Interviewer: The target is the uncharacterized protein CA_C3711 from Clostridium acetobutylicum.

Target sequence: MSERIDISIELNGQQLDFCIPTEITMGRFTELMHQVLKGGVMPQNWTLKLKDKNIKVDDTDLIKELPIGSGDVFCILPTQERQENLNENI

Starting nanobody sequence: QLQLVESGGGLVQAGGSLRLSCTASGSVYTMGWFRQGPGKEREFVASITWEVDIEYYADSVKGRFTISRDNAKNTLYLQMNSLKSEDTAVYYCAAAKTPTWTTGFDHWGKGTRVTVSS

In silico complex, binder last:
């Protein structure tokens, strides 16, 4: 029996409630949310951030190993992709 | 050519349960259930992402309905508990060949009728 939690994603003033497995990585979950939420009013680059918890989360962390449980809320955090140095720029 | 075949509809008393099934003939990214009640517009019921099983439910069915899948059978299920008369509808299986959660479904089954008597 896989362990599952009910979490929310806060988007445009709404909370979207998802039931997710905990035996996936944070990176995999974020990747799926990018695919699922594509086409909405979304920043071009973004990640998920826990709303009321200040914890460090890597893409390789399993959700079950994080202090994340049912009732937790994620926010959409826009990111700005840093351009690499273009030394051969013409 | 993706085909979706639903089954499991029928007549049930209020408070009862039914389990709907939908078999897909090919690969999908997301599957879901929609329903259309008499004189109403089609509405979203639930969806599940393939492979990882991220589930999303309409507010009206949360806690009563459970979406699931069996990857080996390429089959989607909807377990409907604590049925109410307002759940009476034709239930449609839907699939998307792109990731989505409530919209963007581009393949549809013919539907299966569920009638909840009071």
């Amino acid at each position: 029996m896989s362990e599952r939690i009910d979490i929310s994603i806060e988007l445009n003033g709404q909370q979207l409630d998802f039931c997710i497995p905990t035996e996936i990585t944070m990176g995999r979950f974020t990747e799926l949310m990018h695919q699922v939420l594509k086409g909405g009013v979304m920043p071009q680059n973004w990640t998920l951030k826990l709303k009321d918890k200040n914890i460090k989360v890597d893409d390789t962390d399993l959700i079950k190993e994080l202090p994340i449980g049912s009732g937790d809320v994620f926010c959409i955090l826009p990111t700005q992709e840093r351009q690499e140095n273009l030394n051969e720029n013409i | 050519q993706l085909q979706l075949v639903e089954s499991g509809g029928g007549l049930v008393q209020a408070g009862g349960s039914l389990r709907l099934s939908c078999t897909a003939s090919g690969s999908v990214y997301t599957m879901g259930w929609f329903r259309q009640g008499p004189g109403k517009e089609r509405e979203f019921v639930a969806s599940i992402t393939w492979e990882v099983d991220i589930e999303y439910y309409a507010d009206s069915v949360k806690g009563r309905f459970t979406i699931s899948r069996d990857n080996a059978k390429n089959t989607l299920y909807l377990q409907m508990n604590s049925l109410k008369s307002e759940d009476t509808a034709v239930y449609y299986c839907a699939a998307a060949k792109t990731p989505t959660w409530t919209t963007g479904f581009d393949h549809w089954g013919k539907g299966t009728r569920v009638t909840v008597s009071s």

Designer: Every structure and binding outcome discussed here is computed rather than measured.

Interviewer: Does Asp53Val+Ile54Leu+Tyr56Trp in the nanobody increase binding, decrease it or leave it unchanged?

Designer: Predicted binding decreases. In the starting binder, Asp53 hydrogen-bonds through the backbone to target Arg4, Ile54 rests against target Phe18, Ile20, Phe29, Leu32 and Met33, and Tyr56 covers target Leu16, Asp17 and Phe18. The variant has no reliable pose, so a shape mismatch is only a guess.

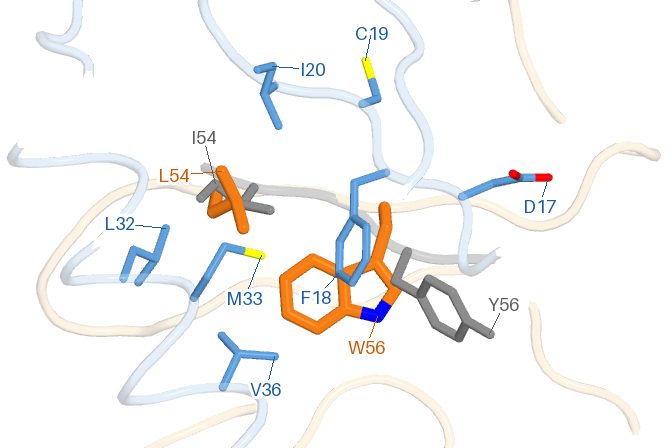
Ile54Leu and Tyr56Trp, with old side chains gray, new ones orange, and target residues including Asp17, Phe18, Ile20 and Leu32 blue. Dashes in these pictures mark polar contacts in a single prediction; a bond that most other predictions lack is treated as absent in the text.

Interviewer: What is the net effect of Thr49Asn+Val52Pro+Gly104Ser on the starting design?

Designer: A predicted loss in binding. Binder Val52 originally touches target Pro21, Ile24 and Leu32, while binder Thr49 and Gly104 make little or no contact. Proline might distort the loop, but the variant cannot be placed confidently.

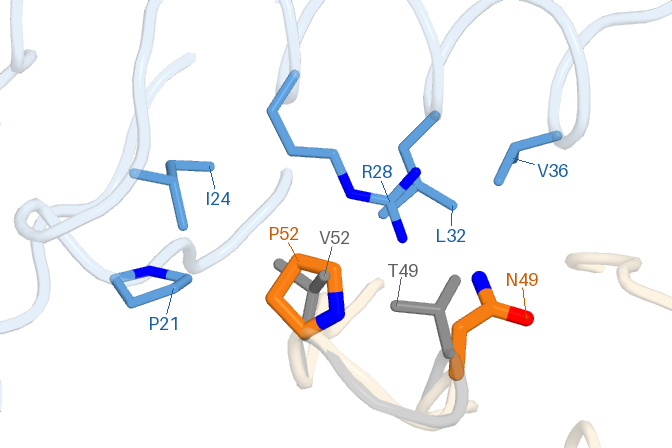
Val52Pro and Thr49Asn with target Pro21, Ile24, Arg28, Leu32 and Val36.

Interviewer: Where does Glu55Ile+Ala96Ser+Trp101Phe belong: stronger binder, weaker binder or no change?

Designer: A far stronger binder in the predictions, and it becomes the working design. Binder Ile55 keeps the packing against target Arg4 and Cys19 and the backbone hydrogen bond to Cys19, while the salt bridge to Arg4 passes to binder Asp53. Binder Phe101 retains target Leu16, Val36 and Leu37 and adds Phe18, so the smaller ring may fit this hydrophobic patch better. Binder Ser96 makes no steady contact. No substitution can take the credit alone.

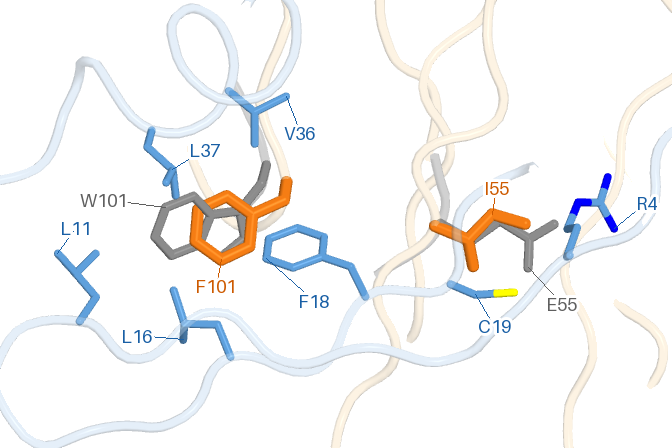
Trp101Phe and Glu55Ile with target Arg4, Leu16, Phe18, Cys19, Val36 and Leu37.

Interviewer: What does Ile55Glu+Pro99Val do to target engagement?

Designer: Engagement is expected to weaken. Binder Glu55 reclaims the salt bridge to target Arg4 from binder Asp53, so the acids may compete for one partner. Binder Asp59 also comes near the like-charged target Asp17. Binder Val99 touches target Gln35, as proline does.

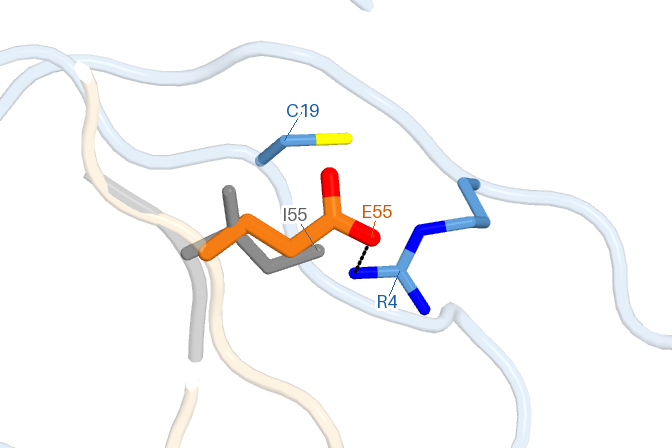
Ile55Glu with target Arg4 and Cys19.

Interviewer: Is Asp53Gly+Ile55Glu+Pro99Val worth keeping?

Designer: Yes, modelled binding improves slightly, making this the working design. Binder Gly53 forms a backbone hydrogen bond to target Arg4, binder Glu55 supplies the salt bridge, and binder Ile54 regains target Met33. Only Asp53Gly separates this from the previous variant, so glycine helps in this setting, perhaps by removing a crowded negative charge or easing the loop's turn.

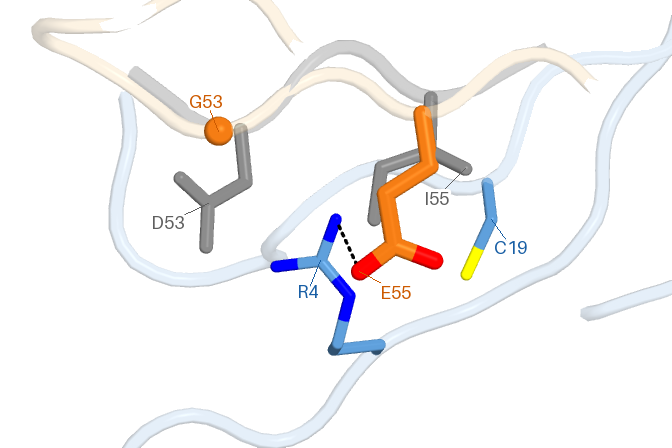
Ile55Glu and Asp53Gly with target Arg4 and Cys19.

Interviewer: Is Val52Met+Glu55Trp+Val99Thr tighter or looser than the working design?

Designer: Far looser, by prediction, with no dependable pose. Tryptophan cannot replace the salt bridge to target Arg4, and methionine may be too long for valine's place against target Pro21, Ile24 and Leu32. Threonine also adds polarity beside target Gln35, so the cause stays open.

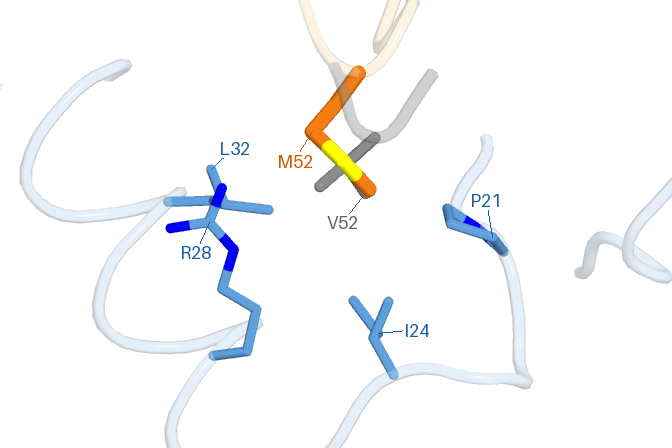
Val52Met with target Pro21, Ile24, Arg28 and Leu32.

Interviewer: How would you classify the effect of Gly53Asp+Ile54Val+Thr103Ile?

Designer: A large decrease in computed binding. Binder Val54 still reaches Phe18 and Ile20 on the target's strand but loses Leu32 and Met33 on its helix, suggesting it is too short to span them. Binder Asp53 keeps the backbone bond to target Arg4 but again puts an acid near binder Glu55, which may also hurt. Binder Ile103 has no lasting contact.

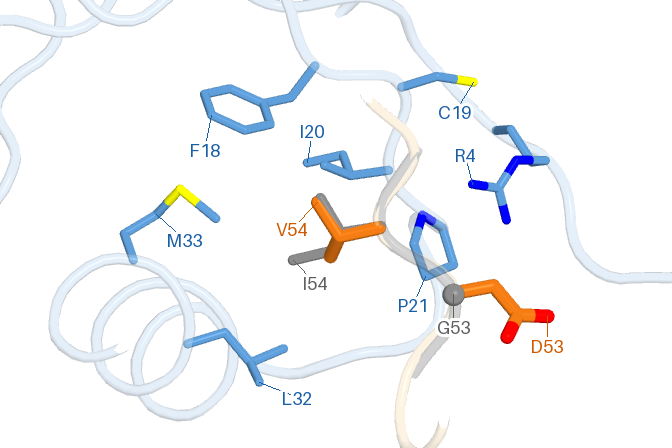
Ile54Val and Gly53Asp with target Arg4, Phe18, Ile20, Leu32 and Met33.

Interviewer: What is the net result of Ile54Phe+Tyr56Asn+Val99Ala?

Designer: A large predicted loss in binding, and the pose is too uncertain to interpret. Phenylalanine may overfill isoleucine's space between target Phe18 and Leu32, while asparagine lacks the ring that lies across target Leu16, Asp17 and Phe18. Alanine offers less surface to target Gln35.

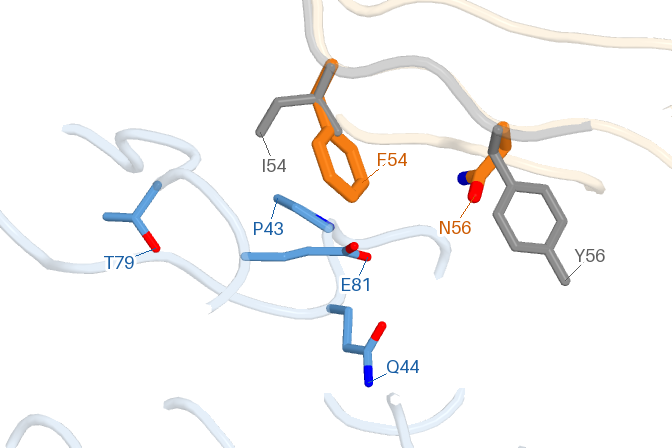
Ile54Phe and Tyr56Asn, with the working design overlaid on the variant's pose, and target Pro43, Gln44, Thr79 and Glu81.

Interviewer: Does Val99Pro+Phe101Leu+Thr103Ser sort as stronger, weaker or unchanged?

Designer: Predicted binding is about unchanged, so the working design stays. Binder Leu101 keeps target Phe18 but loses Leu16, Val36 and Leu37. Binder Pro99 still meets target Gln35, binder Ser103 stays clear, and binder Val52 picks up target Arg28. The contacts do not explain why the lost packing costs so little.

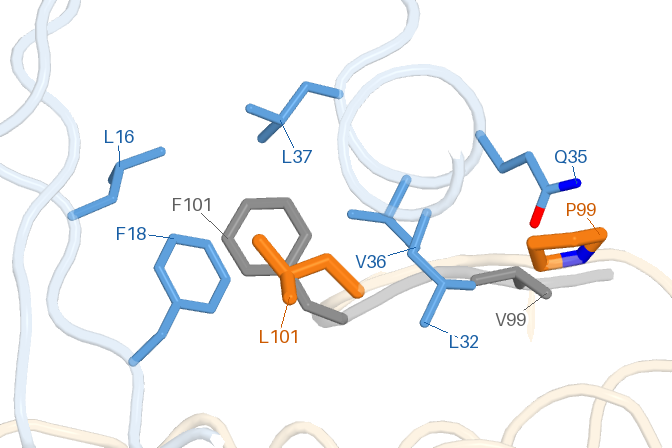
Phe101Leu and Val99Pro with target Leu16, Phe18, Gln35, Val36 and Leu37.

Interviewer: What do you expect for engagement with Glu55Arg+Val99Thr+Thr100Asn?

Designer: Much weaker predicted engagement, without a trustworthy pose. Arginine replaces the acid paired with target Arg4, so repulsion is plausible. The other substitutions alter a contact with target Gln35 and a glancing one with target Val36, and may contribute.

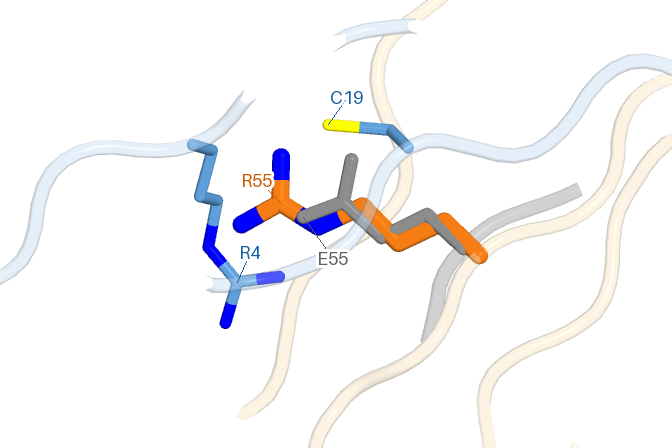
Glu55Arg with target Arg4 and Cys19.

Interviewer: Would Val52Pro+Ile54Val be worth adopting?

Designer: No, modelled binding declines sharply, and no convincing pose emerges. Binder Val52 and Ile54 together cover a hydrophobic surface that includes target Phe18, Ile20, Ile24 and Leu32. Constraining the backbone while shortening a side chain probably spoils that fit.

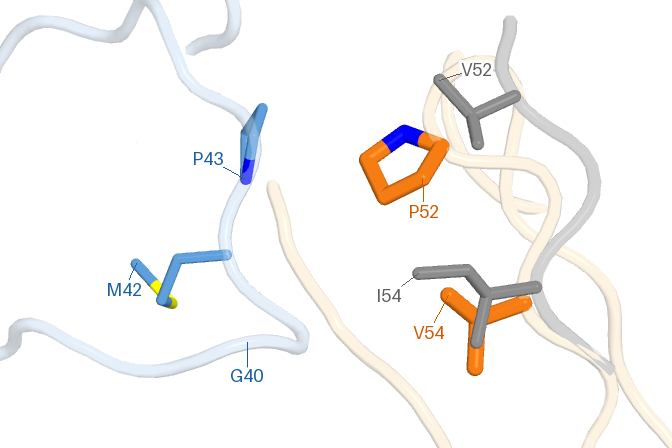
Ile54Val and Val52Pro, with the working design overlaid on the variant's pose, and target Gly40, Met42 and Pro43.

Interviewer: Does Glu55Ile+Phe101Met give a tighter or a looser binder?

Designer: Slightly tighter, as computed, and it becomes the working design. Binder Ile55 keeps the packing and backbone bond with target Cys19 but gives up target Arg4, which now has the like-charged binder Arg69 nearby. Binder Met101 holds target Phe18 and Val36, losing Leu16 and Leu37. These contacts do not account for the gain, though isoleucine's preference for strands may support the backbone pairing.

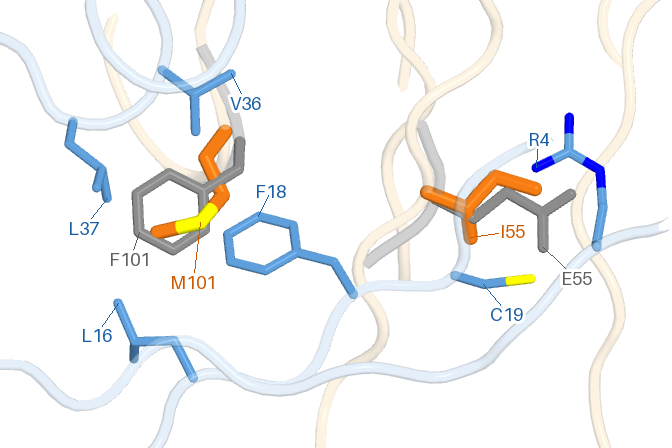
Glu55Ile and Phe101Met with target Arg4, Leu16, Phe18, Cys19, Val36 and Leu37.

Interviewer: Is binding increased, decreased or unchanged by Val52Trp+Val99Gln?

Designer: Decreased, in the prediction. Binder Trp52 keeps target Ile24, Arg28 and Leu32 but loses Pro21. Binder Glu51 loses its salt bridge to target Arg28, and binder Ile54 loses target Phe29, suggesting that the bulky ring displaces its neighbours. Binder Gln99 still touches target Gln35.

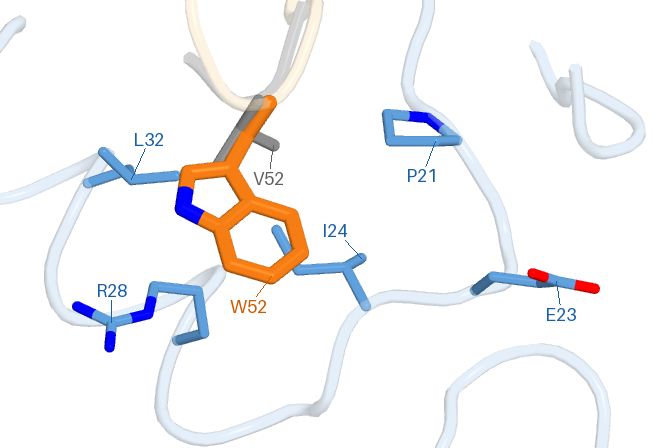
Val52Trp with target Pro21, Glu23, Ile24, Arg28 and Leu32.

Interviewer: What is the net effect of Ile55Glu+Val99Ala+Met101Leu?

Designer: A loss in predicted binding. Binder Glu55 restores the salt bridge to target Arg4, but binder Leu101 loses target Val36, and binder Ala99 meets target Gln35 with a smaller side chain. Reduced packing may outweigh the recovered charge pair.

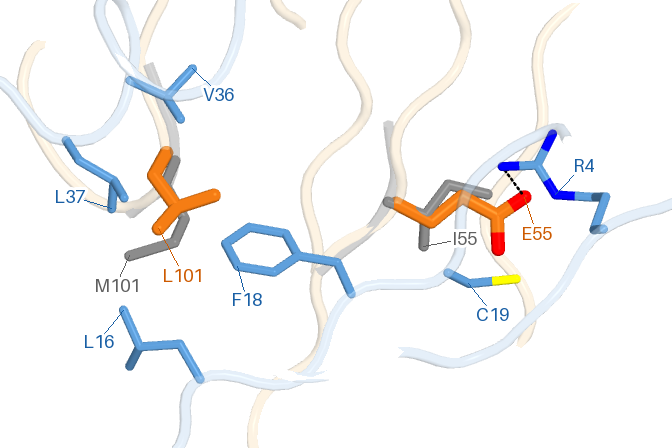
Ile55Glu and Met101Leu with target Arg4, Leu16, Phe18, Cys19, Val36 and Leu37.

Interviewer: Which design ranks best overall?

Designer: The one carrying Asp53Gly+Glu55Ile+Ala96Ser+Pro99Val+Trp101Met. It is predicted to bind far better than the start, with a confidently modelled interface.

Its sequence: QLQLVESGGGLVQAGGSLRLSCTASGSVYTMGWFRQGPGKEREFVASITWEVGIIYYADSVKGRFTISRDNAKNTLYLQMNSLKSEDTAVYYCAASKTVTMTTGFDHWGKGTRVTVSS

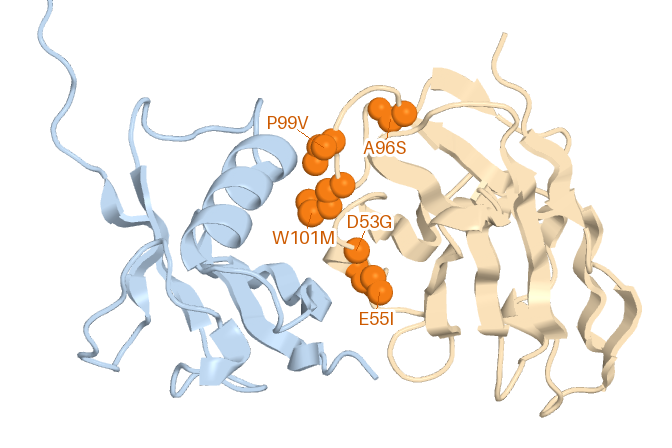
The whole final complex, with the target pale blue, the binder pale orange and side chains that differ from the start as orange spheres.

Interviewer: What does this target want from a binder?

Designer: The predictions favor closely fitted hydrophobic side chains across its strand and helix: binder Val52 against target Pro21, Ile24 and Leu32, binder Ile54 spanning target Phe18 and Leu32, and binder Tyr56 over target Leu16, Asp17 and Phe18. Salt bridges flank these, from binder Glu51 to target Arg28 and binder Lys62 to target Asp17, though neither binder residue is varied.

On the binder, they favor glycine at 53, at least when 55 is glutamate. Position 55 pairs its backbone with target Cys19 and accepts isoleucine or glutamate, so its salt bridge appears optional. Valine or proline suits 99, and phenylalanine or methionine at 101 reaches both target Phe18 and Val36.

They disfavor variants with proline or larger residues at binder position 52, replacements for Ile54 or Tyr56, arginine or tryptophan at 55, or acids at both 53 and 55. Most of these warnings come from combined substitutions, so individual blame remains uncertain.